# Nanobody design review: a tapeworm dynein light chain

The nanobody covered a strand and a neighbouring helix on dynein light chain from Eucestoda, a surface where small hydrophobic residues lay among charged ones. All structures and binding outcomes described here were predicted computationally, not measured.

Target sequence: MNRKDSGSDSDSGMKVNVRSSDMPEAQQKEAAKVIAEALSIHTKETQVAKTIKSHFDEKYGRAWHCIVGKHFAGYVTHEQNTFMHAHIGNVSVMLFKTSS

Starting nanobody: QVQLVETGGGLVQTGGSLRLSCKASGRTSSIQVTGWFRQAPGKERDFVAKINRSGGRTTYADSVKGRFTISRDNASNMVYLLMNNLKPEDTAVYYCAALNIELDNTTSPEFYDYWGQGTQVTVSS

Backbone model:
Amino acid sequence: MNRKDSGSDSDSGMKVNVRSSDMPEAQQKEAAKVIAEALSIHTKETQVAKTIKSHFDEKYGRAWHCIVGKHFAGYVTHEQNTFMHAHIGNVSVMLFKTSS
Amino acid sequence: QVQLVETGGGLVQTGGSLRLSCKASGRTSSIQVTGWFRQAPGKERDFVAKINRSGGRTTYADSVKGRFTISRDNASNMVYLLMNNLKPEDTAVYYCAALNIELDNTTSPEFYDYWGQGTQVTVSS
């Protein structure tokens, strides 16, 4: 048993860990901000997902999809440069766009 | 809106030390990560170090690990870069940058929202 895993970390709840993405860096940053804000406001995962999807639909056009949960796998077809899978604490968020 | 001002650059001999300072003003409560970058003549802007808002997470470029230390003083809205054992290859303009979200792998300059105008560090042999 080690304390090495707890290095410098008391801030882990709001750090966005990008697991996989083909988004441009500017869009990854925007997605991370929207995800963090949605999680700070809502406790229900469906409301988090709705908030994130709605932001991207409004700004970039339809159709965006967002999945939020603690344990899931996904395998999706998406438009090029629109996919992000991130962890925030024990919560996972998957965001991507398909043709409307 | 955030303004960043770097100070502490100058001329120093190989093996010497400098401490750079980055003062943030404006809406500083939105800053989650502060980073240092450097740009040598004819080169792109390279990551040096970053620190999160609490100071609990720091990251360094491999080329500066063990020689440079990033730290912060939240009371004064200051972030510092202590540079020890300086080498001629450390010669560059050093920039302070701020980012309003903490996410991993933010070593690319394109992630950062706000930038200072830079301070020159010159390391002579």

Numbering is sequential along each chain and follows no antibody scheme. The binder's CDR3 ran along the target strand at Val16 to Val18 and crossed the helix at Glu25, Lys29, Ala32 and Lys33, while CDR2 reached target Asp11 and Lys15. Below, swapped residues belong to the binder and their contact partners to the target. Each mutant was built on the running best, and its swaps were carried forward only where stated.

## 1. N52S/E110M

Asn52 in CDR2 hydrogen-bonded to Asp11, and Glu110 in CDR3 sat near the like-charged Glu25. With N52S/E110M, the binder's predicted hold on the target loosened. No reliable pose emerged, so the loss of the Asp11 bond was only one possible cause.

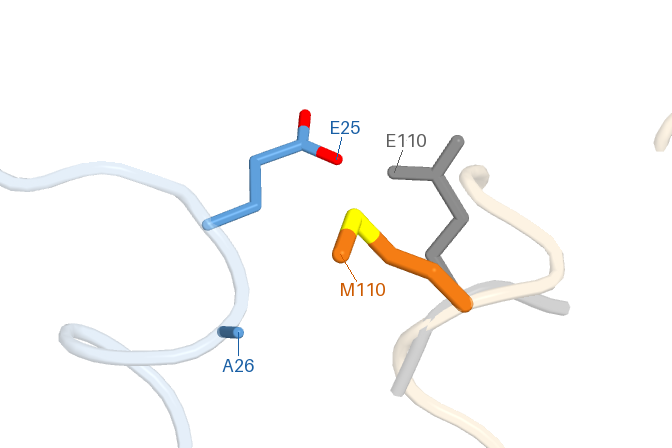
E110M near target Glu25 and Ala26, with the old side chain gray, the new one orange and target residues blue. These views use one predicted model apiece and draw its polar contacts as dashes; the discussion ignores those that don't recur across predictions.

## 2. Q32G/E102D

The binder's Gln32, in CDR1, had no steady partner; Glu102 in CDR3 lay against Lys15 and paired backbones with Val16. With Q32G/E102D, the modelled association seemed to improve, and this mutant became the running best. Asp102 kept the same contacts and Gly32 gained none, leaving the benefit unexplained.

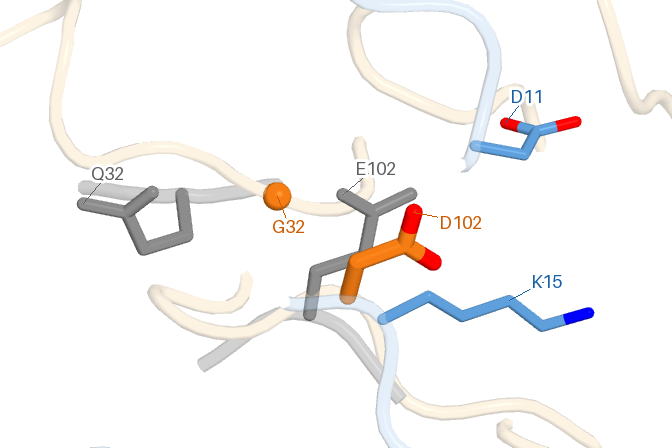
Q32G/E102D, with target Asp11 and Lys15.

## 3. L99R/E110D

Leu99 in CDR3 rested on Lys29, to which Glu110, still near Glu25, now made a backbone hydrogen bond. L99R/E110D was evaluated as a far looser predicted binder than the running best. It could not be placed with confidence. Arginine may have repelled Lys29, while aspartate retained the negative charge near Glu25.

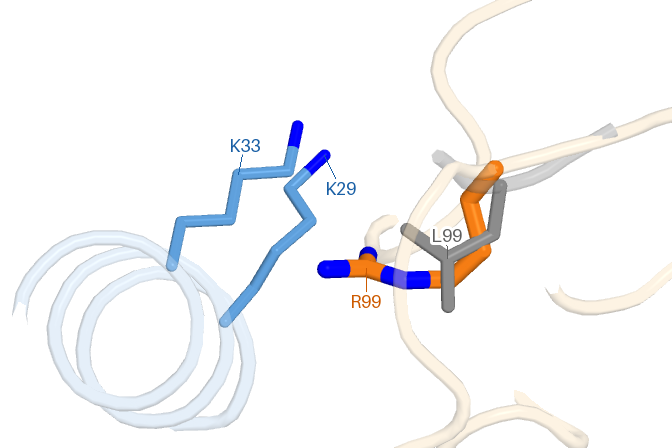
L99R overlaid on the earlier pose, with target Lys29 and Lys33.

## 4. L99P/F111S

Leu99 touched Lys29, while Phe111, also in CDR3, leaned on Glu25 and bonded to Lys29 through its backbone. When L99P/F111S was introduced, the computed verdict was severe impairment. The pose was uncertain; proline may have distorted the loop, and serine offered little packing surface.

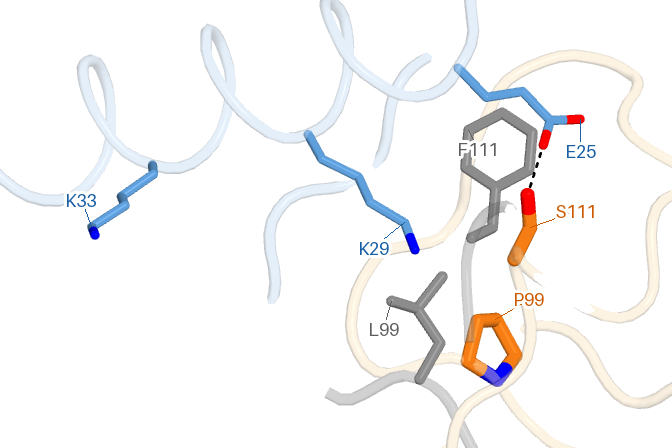
L99P/F111S, with target Glu25, Lys29 and Lys33.

## 5. N52V/L99A

Asn52 no longer had a steady partner, whereas Leu99 still met Lys29. Taken as a pair, N52V/L99A appeared to strongly disfavor predicted binding. No dependable complex formed, perhaps because alanine was too short to reach the lysine.

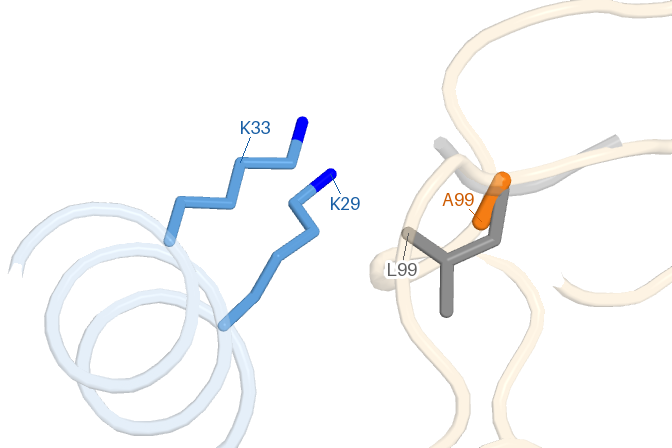
L99A overlaid on the earlier pose, with target Lys29 and Lys33.

## 6. L103F

Leu103 in CDR3 nestled between Val16 on the strand and Ala32 on the helix. With L103F, the predicted hold loosened sharply. The binder had no convincing placement, suggesting that a rigid aromatic ring was too bulky for this hydrophobic spot.

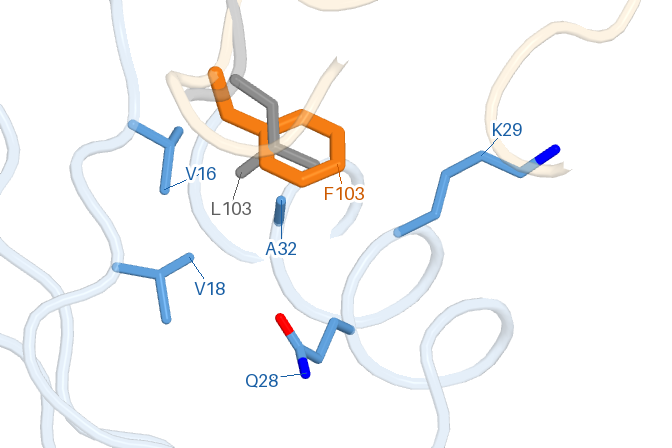
L103F among target Val16, Val18, Gln28, Lys29 and Ala32.

## 7. S54R

Ser54 in CDR2 made no lasting contact in the running best. With S54R, the modelled association seemed to hold about level, and the swap was not kept. Arg54 lay against Asp11 without a salt bridge, a peripheral contact that apparently added little.

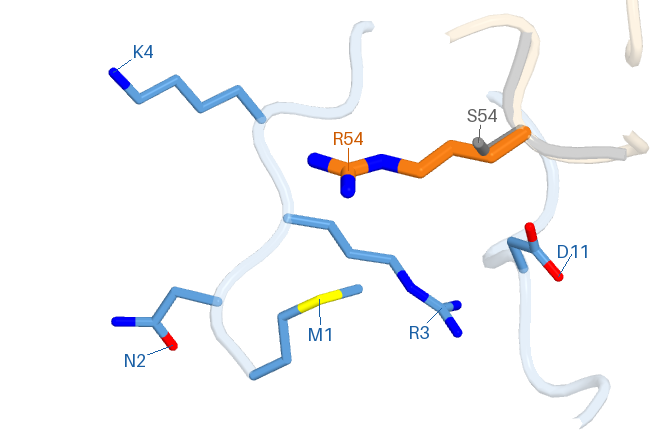
S54R, with the old binder overlaid on the new pose, near target Met1 to Lys4 and Asp11.

## 8. D104T/E110L

Asp104 in CDR3 touched Asn17 and hydrogen-bonded to the Val18 backbone; Glu110 sat near Glu25, its backbone bonded to Lys29. On evaluation, D104T/E110L was a looser predicted binder than the running best.

Thr104 added hydrogen bonds to Asn17 and the Val16 backbone, while Leu110 packed against Glu25 but lost the Lys29 bond. Binder Leu103 and Ser108 also gained packing, against Val18 and Glu25 respectively. The lost bond may have mattered, but the contacts did not clearly explain the decline.

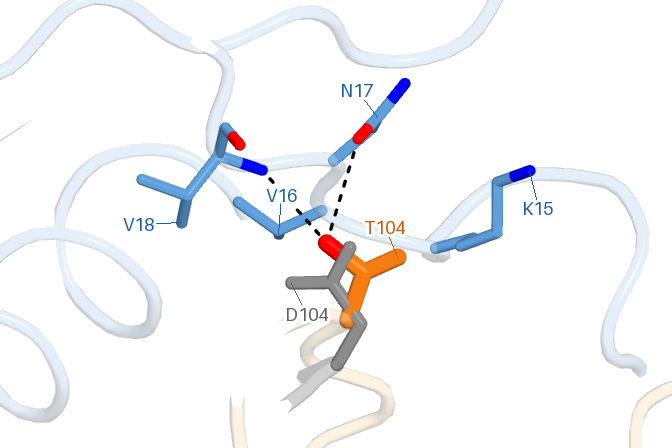
D104T beside target Lys15 to Val18.

## 9. D102S

Asp102 lay against Lys15 and paired backbones with Val16. When D102S was introduced, the predicted verdict was heavy impairment. No trustworthy pose remained. Serine could have made the same backbone bond, so the missing negative charge near Lys15 was a plausible cause.

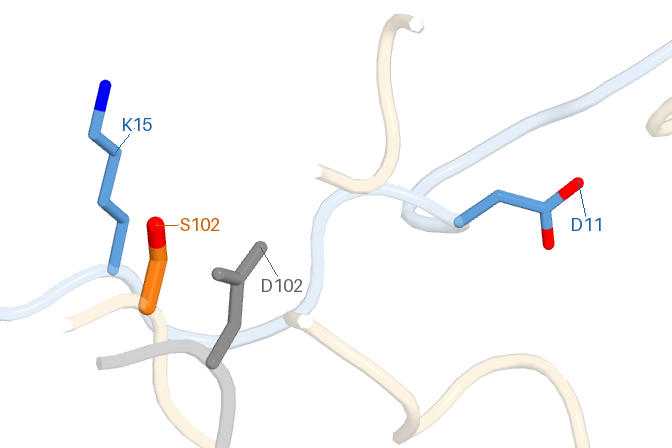
D102S, with target Asp11 and Lys15.

## 10. I101A/Y112M

Within CDR3, Ile101 covered Val16, Ala32 and Lys33, while Tyr112 only grazed Lys29. Taken together, I101A/Y112M appeared to greatly disfavor computed binding. The pose was unresolved. Losing isoleucine's hydrophobic bulk seemed the likelier cause, though tyrosine may have supported the loop.

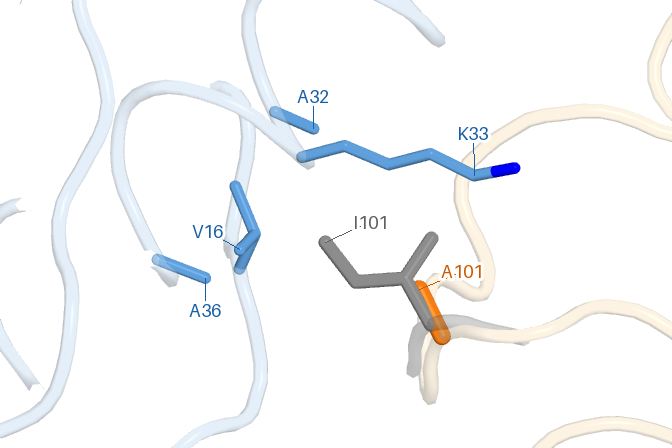
I101A overlaid on the earlier pose, with target Val16, Ala32, Lys33 and Ala36.

## 11. I101L/D113M

Ile101 spanned Val16, Ala32 and Lys33, and Asp113, late in CDR3, formed salt bridges with Lys29 and Lys33. With I101L/D113M, the modelled hold slackened greatly. No secure placement was found. Methionine could not form those bridges, and leucine's different branching may have added to the cost.

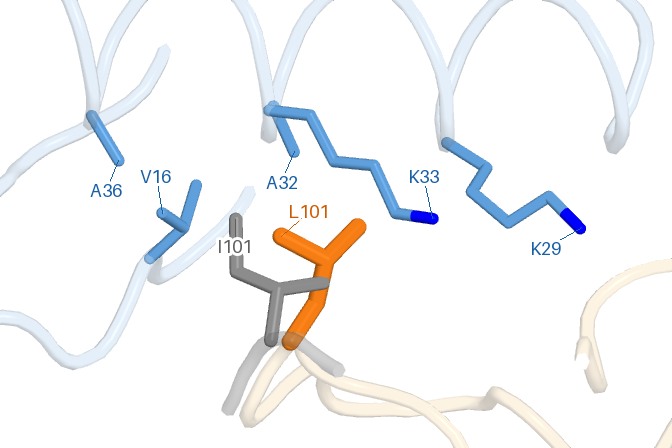
I101L overlaid on the earlier pose, with target Val16, Lys29, Ala32 and Lys33.

## 12. D104N/S108T

Asp104 met Asn17 and the Val18 backbone, and Ser108 in CDR3 hydrogen-bonded to Glu25. With D104N/S108T, the predicted association seemed to improve, giving a new running best.

Asn104 kept the old contacts, added hydrogen bonds to Asn17 and the Val16 backbone, and packed against Val18. Thr108 only brushed Glu25, and binder Glu110 no longer sat close to that like charge. An amide, able to both donate and accept hydrogen bonds, may have suited the strand better, though neither swap was tested alone.

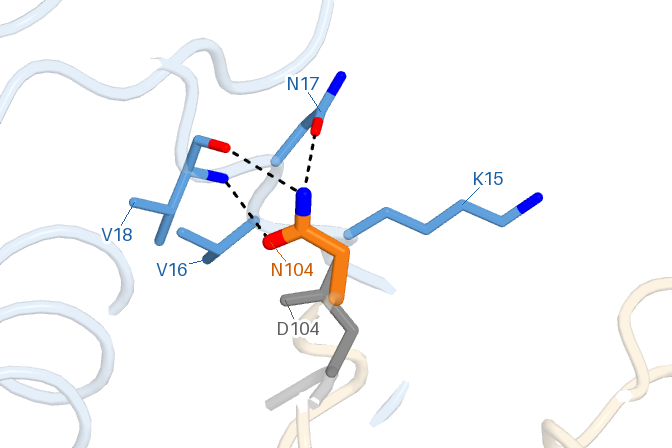
D104N beside target Lys15 to Val18.

## 13. E110V

Glu110 now contacted only Lys29, through a backbone hydrogen bond. E110V was evaluated as a far tighter predicted binder than the running best, and replaced it.

Val110 preserved that bond and packed against Glu25 and Ala26. A compact, uncharged side chain probably suited this acidic end of the helix. Methionine and leucine had appeared here in poorer mutants, so either their greater length or their companion swaps may have counted against them.

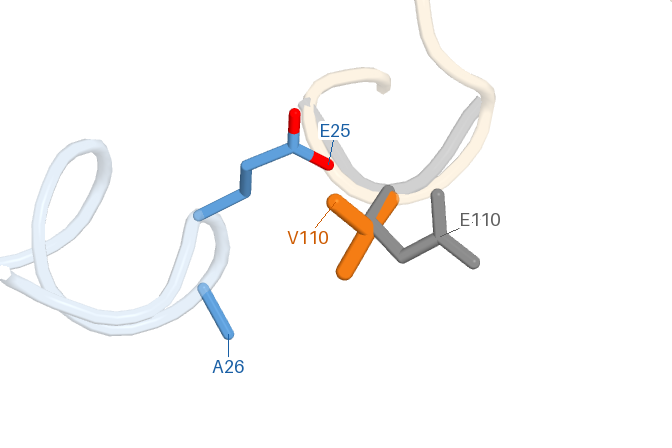
E110V, with target Glu25 and Ala26.

## 14. D102E/L103G

Asp102 touched Lys15 and the Val16 backbone, and Leu103 sat between Val16 and Ala32. When D102E/L103G was introduced, the computed verdict was major impairment. The pose became unreliable. Glutamate had been tolerated at 102 in the starting design, so suspicion fell mainly on glycine, which removed the hydrophobic side chain.

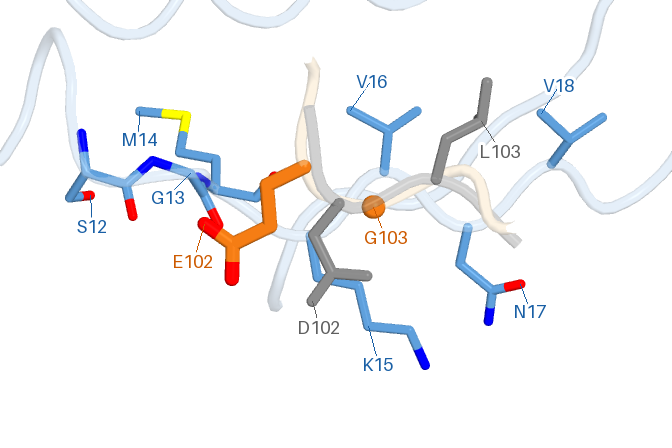
D102E/L103G overlaid on the earlier pose, with target Ser12 to Val18.

## 15. S29E/N104W

The binder's Ser29, in CDR1, had no stable contact, while Asn104 hydrogen-bonded along Val16, Asn17 and Val18. As a pair, S29E/N104W appeared to strongly disfavor modelled binding. No credible pose emerged; tryptophan may have crowded the strand and disrupted those bonds.

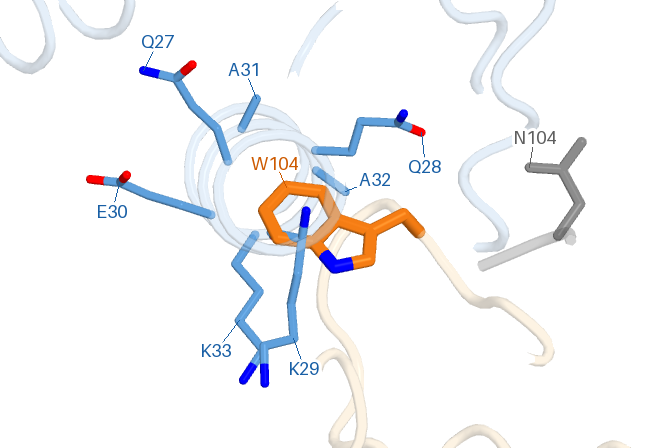
N104W overlaid on the earlier pose, with target Gln27 to Lys33.

## 16. N104F/F111M

Asn104 bonded along the target strand, and Phe111 met Glu25 and Lys29. With N104F/F111M, the predicted hold loosened drastically. Placement was uncertain. Losing the amide at 104 or the ring at 111 could each have been responsible.

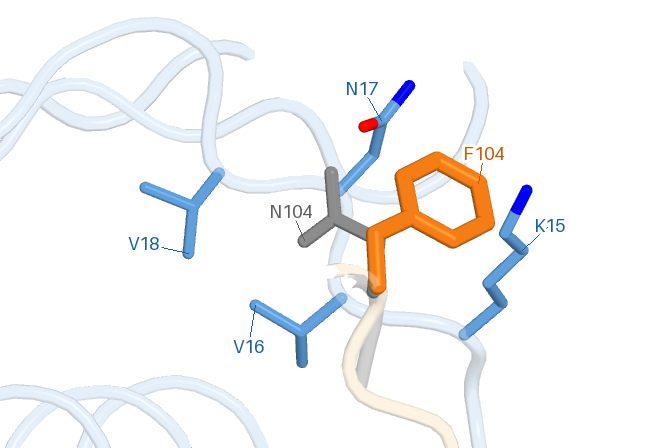
N104F overlaid on the earlier pose, with target Lys15 to Val18.

## 17. R57N/L103K

Arg57 in CDR2 lay against Lys15 despite their like charges, and Leu103 contacted Val16 and Ala32. With R57N/L103K, the computed association seemed to deteriorate badly. No firm pose resulted. Putting a charge into the hydrophobic spot probably outweighed any relief of repulsion.

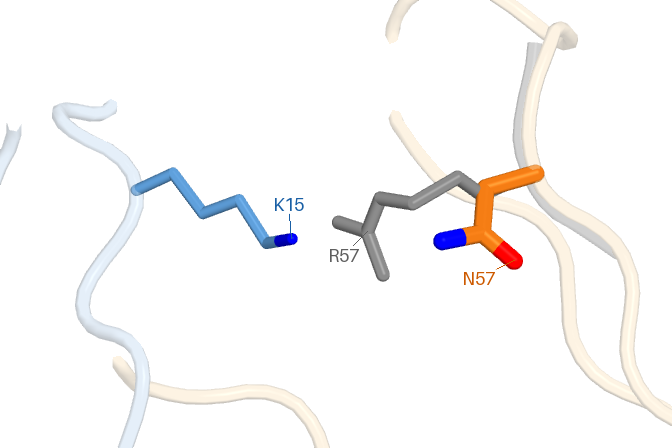
R57N overlaid on the earlier pose, with target Lys15.

## 18. D102E/L103Y

Asp102 met Lys15 and Val16, while Leu103 bridged Val16 and Ala32. On evaluation, D102E/L103Y was a much looser predicted binder than the running best. It lacked a dependable pose. Tyrosine, like phenylalanine, was probably too large at 103, though the return to glutamate may have contributed.

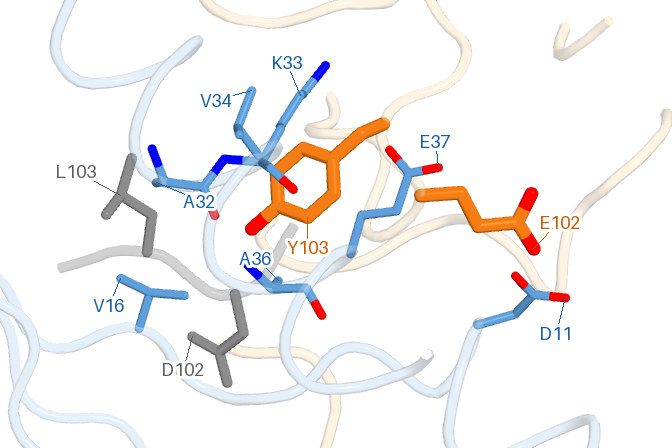
D102E/L103Y overlaid on the earlier pose, with target residues including Asp11, Val16, Ala32 and Ala36.

## 19. L99Q

Leu99 rested against Lys29. Taken on its own, L99Q appeared to strongly disfavor predicted binding. Gln99 made no steady contact, binder Phe111 traded its backbone bond to Lys29 for packing, and binder Asn104 lost its bond to Asn17. Leucine's fit against the lysine's hydrocarbon stem probably steadied the wider loop, consistent with the mutants carrying arginine, proline or alanine here.

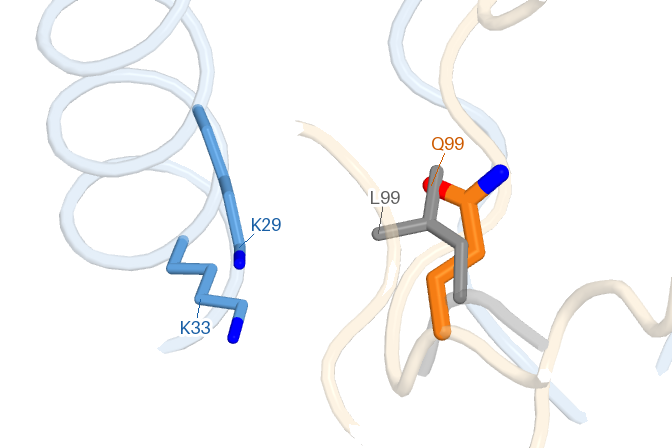
L99Q, with target Lys29 and Lys33.

## The overall best design

The best design was mutant 13, which carried Q32G/E102D/D104N/S108T/E110V relative to the start. It was predicted to bind far better than the starting nanobody, through a confidently modelled interface.

Final sequence: QVQLVETGGGLVQTGGSLRLSCKASGRTSSIGVTGWFRQAPGKERDFVAKINRSGGRTTYADSVKGRFTISRDNASNMVYLLMNNLKPEDTAVYYCAALNIDLNNTTTPVFYDYWGQGTQVTVSS

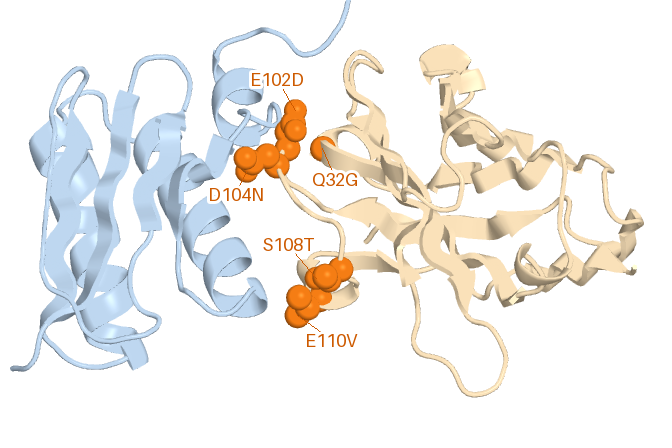
The final complex, with the target pale blue, the binder pale orange and side chains that differ from the start as orange spheres.

## What this target wants from a binder

The predictions favored an interface carried by CDR3, with an aliphatic centre: Leu99 on target Lys29, and Ile101 and Leu103 over target Val16 and Ala32. Along the strand they favored short polar residues, with Asp102 beside target Lys15 and Asn104 hydrogen-bonding from Val16 to Val18. On the helix, the clearest gain came from compact Val110 against target Glu25 and Ala26. The best design also placed Thr108 and Phe111 against Glu25 and bridged Asp113 to Lys29 and Lys33, though these binder positions were never changed alone.

Single swaps argued against glutamine at 99, serine at 102 and phenylalanine at 103. Less directly, paired swaps argued against shrinking 99 or 101, glycine, lysine or tyrosine at 103, aromatics at 104, and removing the ring at 111 or the acid at 113. Overall, the predictions favored side chains matched in size and polarity to this surface over added bulk or extra contacts alone.